The starting design was a 66-residue minibinder, two helices joined by a loop, and it had no well-defined placement on its target. That target was an archaeal protein of the formylmethanofuran dehydrogenase subunit E family, or possibly one domain of it.

Target sequence: MIELPEDLQILKRFHGHLGPYVVVGYKMGKIGRQKINGKVSAIVRTGTRRPLSCIIDGIQFSSSCTLGKGNISIVDDGKACATFTGSGLIIDVMLRDEIKKLIDSTMSSDTEEKIALDLFHKDDDELFIVREIESTTSG

Starting binder: GNGDDEDEEEREEFAKALDYFYEMLEKFLKKDRKDFKNEEEYRRERKMLFAMAEWLLREAARRRRQ

Backbone model:
Amino acid sequence: MIELPEDLQILKRFHGHLGPYVVVGYKMGKIGRQKINGKVSAIVRTGTRRPLSCIIDGIQFSSSCTLGKGNISIVDDGKACATFTGSGLIIDVMLRDEIKKLIDSTMSSDTEEKIALDLFHKDDDELFIVREIESTTSG
Amino acid sequence: GNGDDEDEEEREEFAKALDYFYEMLEKFLKKDRKDFKNEEEYRRERKMLFAMAEWLLREAARRRRQ
Repeated sequence: MIELPEDLQILKRFHGHLGPYVVVGYKMGKIGRQKINGKVSAIVRTGTRRPLSCIIDGIQFSSSCTLGKGNISIVDDGKACATFTGSGLIIDVMLRDEIKKLIDSTMSSDTEEKIALDLFHKDDDELFIVREIESTTSG
Repeated sequence: GNGDDEDEEEREEFAKALDYFYEMLEKFLKKDRKDFKNEEEYRRERKMLFAMAEWLLREAARRRRQ
């Protein structure tokens, strides 16, 4: 039996289960939180229908952009994308299409936790296209 | 009555503004610095994106409180 990393144990308790998209959201939120010093706001383009909407919980967990604080907005675009803003930065994080297709074609109640763990251990560059804009570079 | 219709119309207008923002963000991010005619064009488009993002986030917060 493989033990879950501590963060994933807590994430699983928070979210109620551990699937691929809550881990995708966890990693997106970490990227945004780590790049932006200070207050962060998030626009999450997933919509509210499962399983893609599970990204929202992952982002809330790792970025501290939460509905209760009002620094997260959900857009019903059906896209595995999130935009983080703060401190003169815009950070756009998009799940690669090939990764999303792999998740959607292989995910089931029997496989979801194993896929989630596999995604957690992958490098961010394998999973995401991350693009950023700074407001104050070169004037 | 009309309050429900106005709320839905406002949500649709906000969603369209978000779509426009992301279309412009995508176009900006696909360009290399050399694809801009000059540095002023680059800075102008960059400033527009930040202004749009700031407005959208403020508007989302206002709509949630109302």

All structures and binding effects here came from computation, not measurement. Each variant carried substitutions in the binder and was compared with the reference, the best design up to that point.

## Variant 1: L56->I

L56, in helix 2, had no assignable partner in the unsettled starting complex. Under L56->I, interaction with the target was predicted to be favoured, and this variant became the reference. The binder now had a defined pose, with I56 just grazing the target's I43. So light a contact hardly explained the gain.

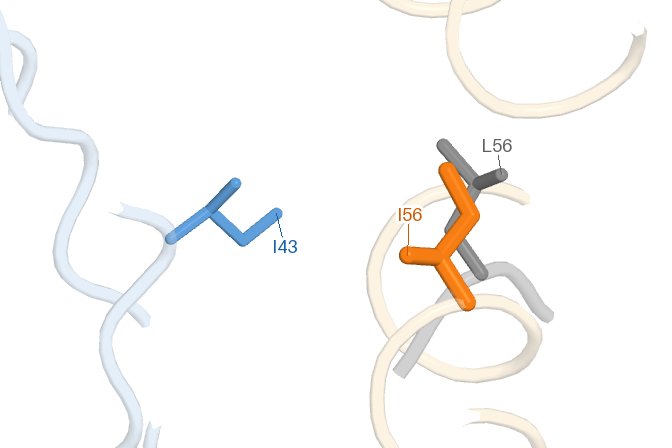
L56->I beside the target's I43, with the old side chain gray, the new one orange and target residues blue. Throughout, dashed lines are the polar contacts of just the one model drawn; the description keeps to bonds found in a majority of the models.

## Variant 2: L18->W and Y22->Q

In helix 1, L18 rested on the target's V75, while Y22 lay against its I43, R45 and T83 and hydrogen-bonded to T83. The thing to know about this pair was that it greatly weakened the predicted interaction. No reliable pose remained, and the reference stood. Either added bulk at 18 or the loss of the ring at 22 could have been responsible.

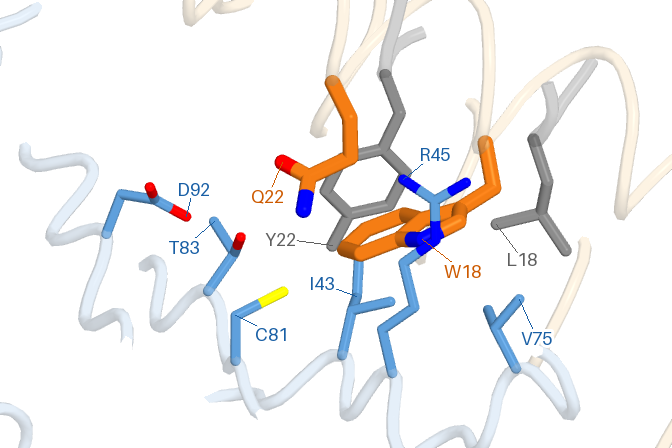
L18->W and Y22->Q with the target's I43, R45, V75, C81, T83 and D92.

## Variant 3: Y22->Q

Here Y22, the partner of the target's I43, R45 and T83, was replaced alone. In the modelled complex, this variant bound more favourably than the reference and succeeded it.

Q22 hydrogen-bonded to the target's R45 and D92, as suits an amide that can both accept and donate. The binder's L18 and D19 also engaged R45, the latter through a salt bridge, and its F21 reached the target's I90, although some contacts with target residues 133 to 135 were lost. Tryptophan at 18 was therefore the likely problem in variant 2.

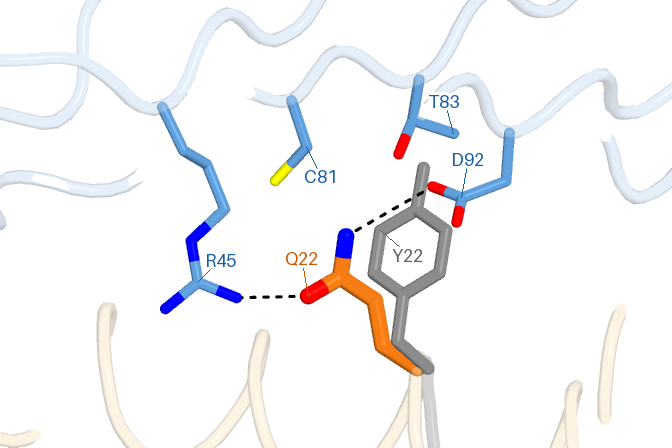
Y22->Q near the target's R45, T83 and D92, with the old binder overlaid on the new pose.

## Variant 4: F14->Y

F14, in helix 1, lay against the target's V75. With F14->Y included, the binder was predicted to underperform the reference badly, so phenylalanine stayed. The complex lost its defined pose. Tyrosine adds only a hydroxyl, which may have found no room or no hydrogen-bond partner beside the nonpolar valine.

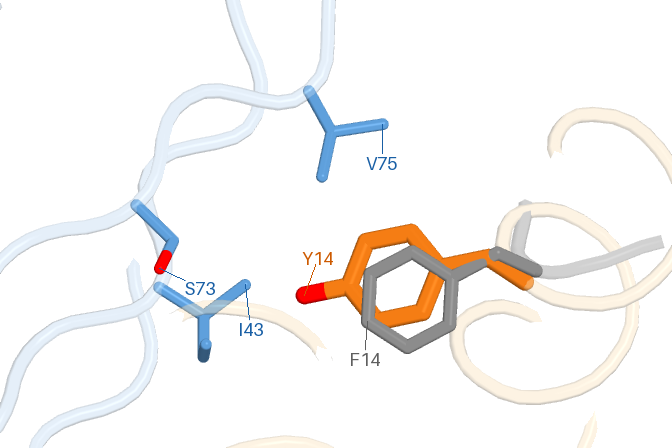
F14->Y near the target's I43, S73 and V75, with the variant overlaid on the earlier design's pose.

## Variant 5: F21->V

F21, in helix 1, covered the target's I90. Under F21->V, the predicted interaction was disfavoured, and the substitution was dropped. V21 made no lasting contact, and the binder's A53 also left I90 as other contacts rearranged. Valine was probably too short to cover this hydrophobic spot.

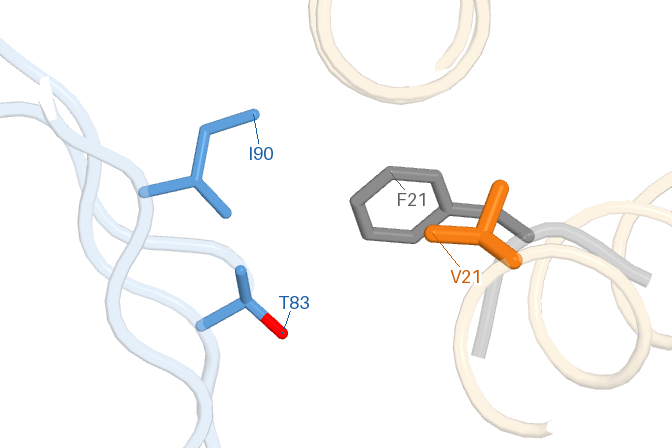
F21->V with the target's T83 and I90.

## Variant 6: F28->L

F28, late in helix 1, leaned on the target's I133. The thing to know about F28->L was that it weakened the modelled interaction, so it was not kept. L28 still reached I133, but the binder's A53 and L57 lost the target's I90 and T85, while new contacts formed elsewhere. The larger ring may have helped seat the two helices together.

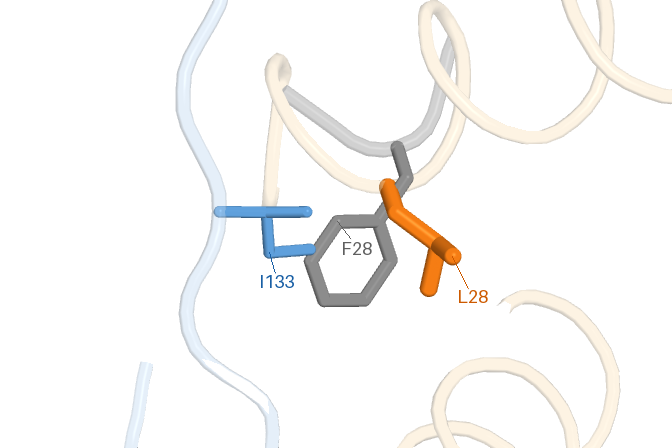
F28->L against the target's I133.

## Variant 7: E26->V

E26, in helix 1, lay along the target's R131 and formed a salt bridge with it. In the computed complex, the E26->V variant bound less favourably than the reference and was set aside. V26 still touched R131 but could not pair with its charge, the likeliest source of the loss.

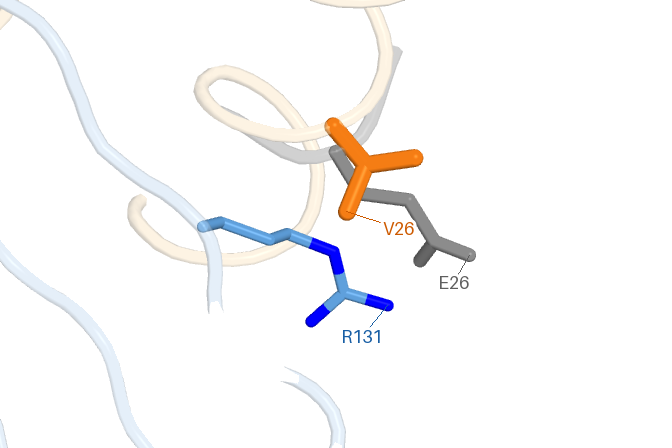
E26->V beside the target's R131.

## Variant 8: F50->Y and L57->E

In helix 2, F50 nestled among the target's G88, L89, I90, I133, E134 and S135, and L57 touched its I43 and T85. With both substitutions included, the binder was expected to fall far short of the reference, which stayed in place. No dependable pose emerged. Both changes put polar groups where nonpolar side chains had packed, a plausible cost, but their shares could not be separated.

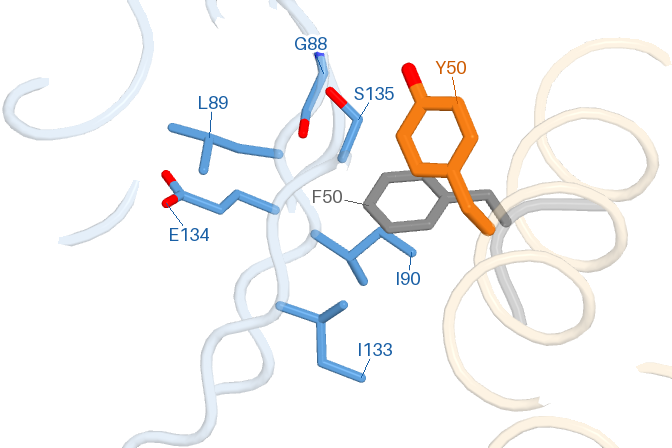
F50->Y among the target's G88, L89, I90, I133, E134 and S135.

## Variant 9: D32->P

D32 sat in the binder's loop, with no persistent target contact. Under D32->P, interaction was predicted to be favoured, and the variant became the reference. P32 made no steady contact either, but the binder's R46 gained packing and a backbone hydrogen bond at the target's S135, and its L57 reached the target's S41. Proline restricts the backbone and may have steadied the loop. The new contacts alone were no explanation, since they had also appeared in variant 7.

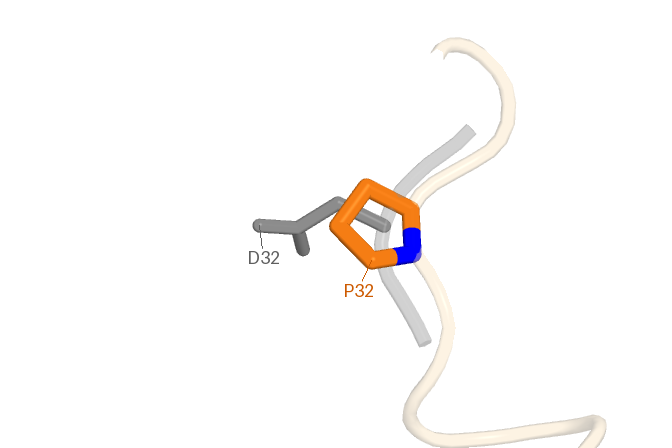
D32->P, with no target residue near enough to be drawn.

## Variant 10: F21->N and L29->M

In helix 1, F21 covered the target's I90 and L29 rested on its R131. The thing to know about these substitutions was that together they sharply weakened the predicted interaction, and neither was kept. The binder had no settled pose. A small polar residue at 21 was a reasonable suspect, given variant 5, but methionine was never tested alone.

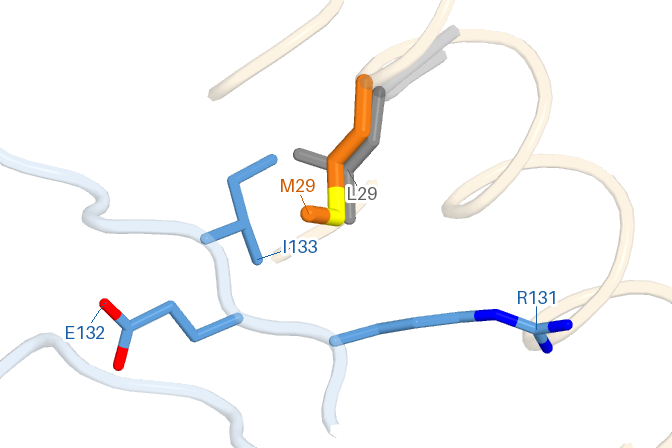
L29->M near the target's R131, E132 and I133.

## Variant 11: Q22->H

Q22 hydrogen-bonded to the target's R45 and D92. In the modelled complex, the Q22->H variant bound far less favourably than the reference, so glutamine remained. H22 kept the bond to D92 but lost the one to R45. Like the original tyrosine, histidine has a rigid ring, which apparently could not link the two charged residues as the flexible amide did.

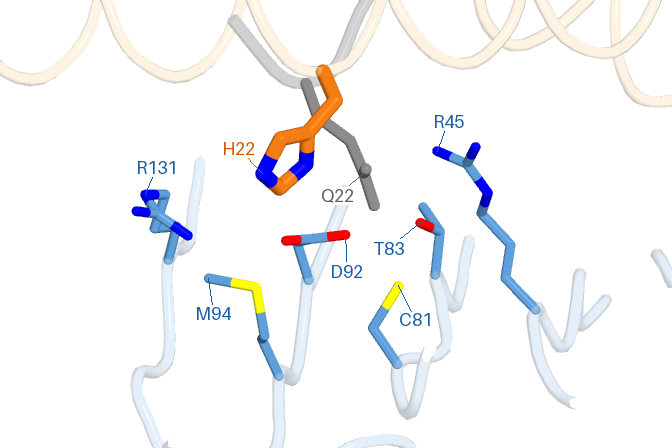
Q22->H among target residues including R45, T83 and D92.

## Variant 12: A15->I

A15, in helix 1, only brushed the target's R45 and D77. With A15->I included, the binder was predicted to outbind the reference, and it took over that role. I15 packed against D77, and the binder's R11 gained a hydrogen bond to the backbone of the target's D76. The larger side chain probably filled a gap at this end of the interface.

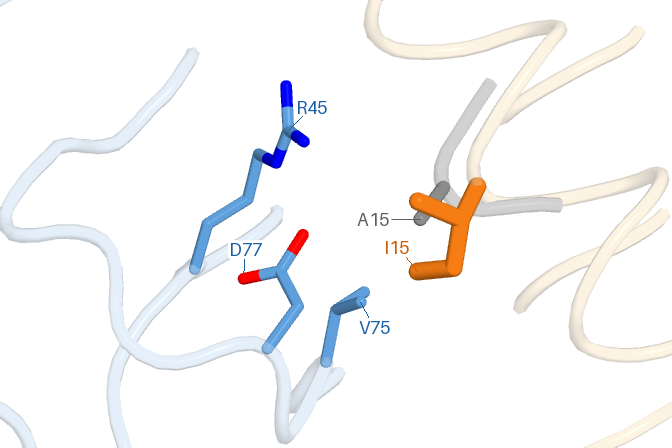
A15->I with the target's R45, V75 and D77.

## Variant 13: L29->H

L29 rested on the target's R131. Under L29->H, the predicted interaction was disfavoured, and leucine was retained. H29 still touched R131 and some contacts were gained elsewhere, so the contacts did not account for the decline. Leucine may simply have matched the nonpolar stem of the arginine better.

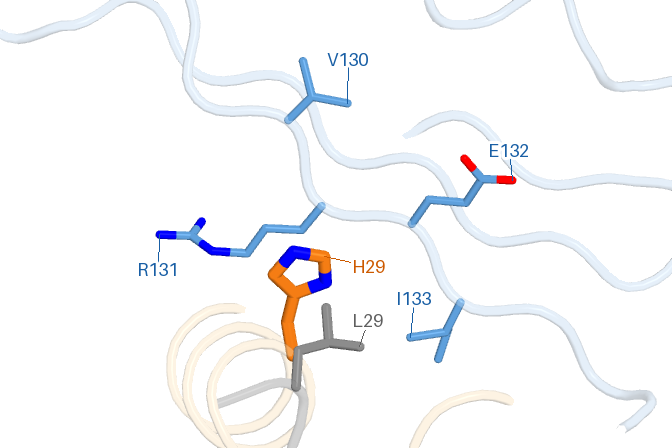
L29->H near the target's V130, R131, E132 and I133.

## Variant 14: A61->Q

A61, late in helix 2, skimmed the target's S73. The thing to know about A61->Q was that it left the predicted interaction about the same, so the reference was unchanged. Q61 grazed the target's G70 and S73, while the binder's R64 lost a hydrogen bond to S73 and its L57 left the target's T85. This peripheral position seemed to tolerate a longer side chain without profiting from it.

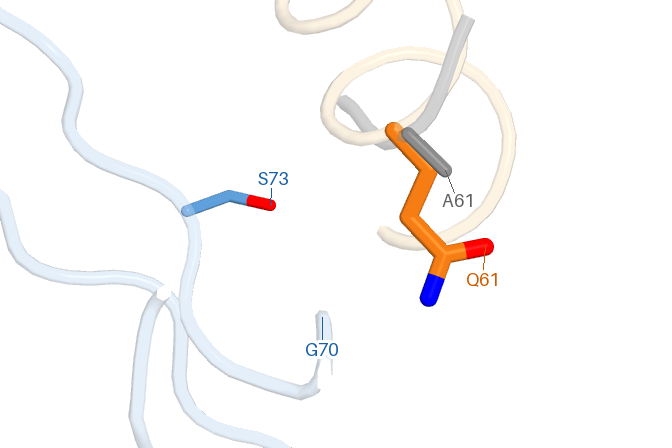
A61->Q near the target's G70 and S73.

## Variant 15: E26->D

E26 still formed its salt bridge with the target's R131. In the computed complex, the E26->D variant bound about as favourably as the reference and was not adopted. D26 preserved both the packing and the bridge, though the binder's K30 came close to the like-charged R131. Taken with variant 7, this suggested that charge mattered more than length at 26.

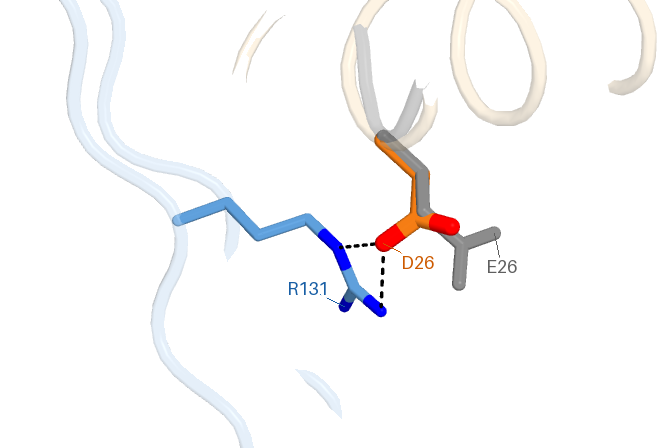
E26->D beside the target's R131.

## Variant 16: A53->V and L57->F

In helix 2, A53 touched the target's I90, and L57 lay on its S41, I43 and T85. With both substitutions included, the binder was expected to outbind the reference, and both were carried forward.

V53 touched the target's T85 as well as I90, and F57 added its A42 and T83, although the binder's I56 lost the target's I43. Larger nonpolar side chains probably covered these strands more fully, but neither substitution could be credited alone.

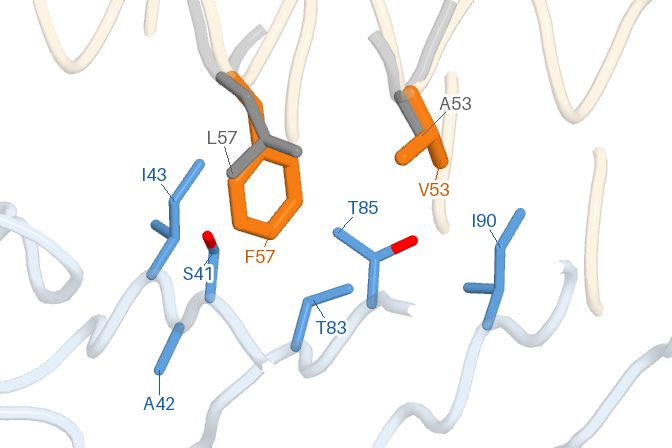
A53->V and L57->F over the target's S41, A42, I43, T83, T85 and I90.

## Variant 17: L18->A and R46->E

L18 packed against the target's R45 and V75. R46, in helix 2, touched the target's I133 and T136 and hydrogen-bonded to T136. Under this pair, the predicted interaction was disfavoured, and the reference stood.

A18 made only a backbone hydrogen bond to R45. E46 still bonded to T136 but traded I133 for S135, and the binder's F57 lost the target's T83 and T85. Reduced packing at 18, or a new negative charge near the target's E134, could each have contributed.

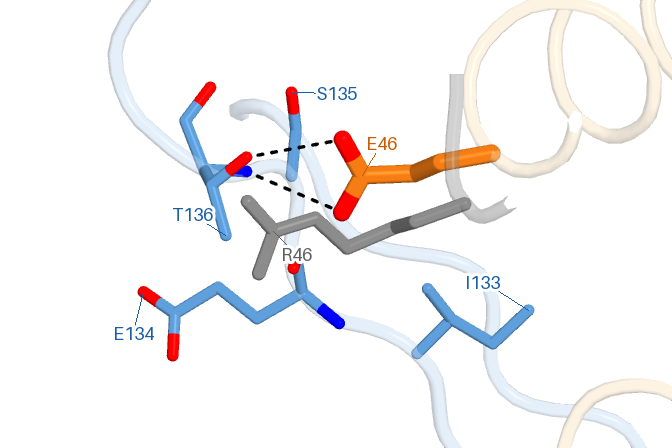
R46->E near the target's I133, E134, S135 and T136.

## Variant 18: F57->Y

F57 spread across the target's S41, A42, I43, T83 and T85. The thing to know about F57->Y was that it weakened the predicted interaction, so phenylalanine stayed. Y57 kept most of the packing and hydrogen-bonded to the target's backbone at S41, I43 and T83. Those bonds may not have repaid the cost of stripping water from the hydroxyl.

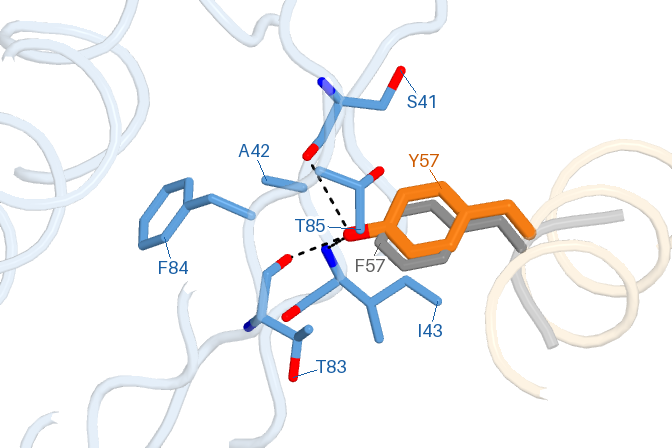
F57->Y with target residues including S41, I43, T83 and T85.

## What the target wanted

The best design overall was variant 16, which carried A15->I, Y22->Q, D32->P, A53->V, L56->I and L57->F. It was predicted to bind far better than the starting design, with a well-defined interface.

Final binder: GNGDDEDEEEREEFIKALDYFQEMLEKFLKKPRKDFKNEEEYRRERKMLFAMVEWIFREAARRRRQ

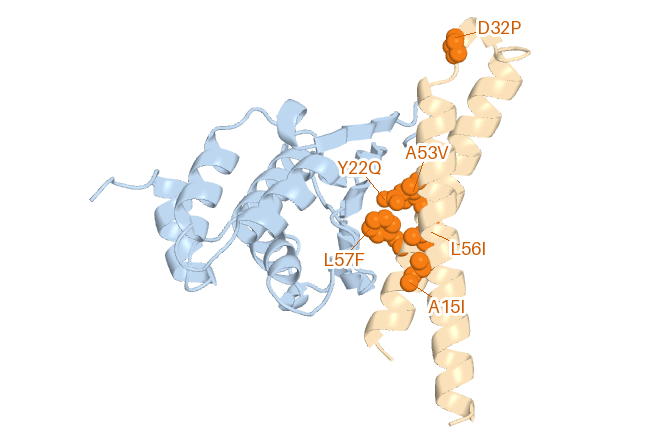
The final complex, with the target pale blue, the binder pale orange and side chains that differ from the start as orange spheres.

The predictions favoured broad nonpolar coverage of the target's strands. On the binder's helix 2, F50 sat between the target's 88 to 90 and 133 to 135 stretches, V53 covered its T85 and I90, and F57 spanned the patch around its I43 and T83. On helix 1, they favoured aromatic rings at 21 and 28, facing the target's I90 and I133, and medium aliphatic side chains at 15, 18 and 29, facing its D77, V75, R45 and R131.

Polar groups were favoured where they had matching partners: glutamine at binder position 22 between the target's R45 and D92, and either acidic residue at 26 against its R131. The binder's D19 paired with R45, and its R11, R46 and R64 hydrogen-bonded to the target's loops, though none of these four was tested alone. Proline was preferred to aspartate at 32 in the binder's own loop.

The predictions argued against shrinking the rings at 21 or 28, removing the charge at 26, placing a ring at 22 or histidine at 29, and probably tryptophan at 18. They also disfavoured adding a hydroxyl to the phenylalanines at 14 and 57, even when, as at 57, it made new hydrogen bonds.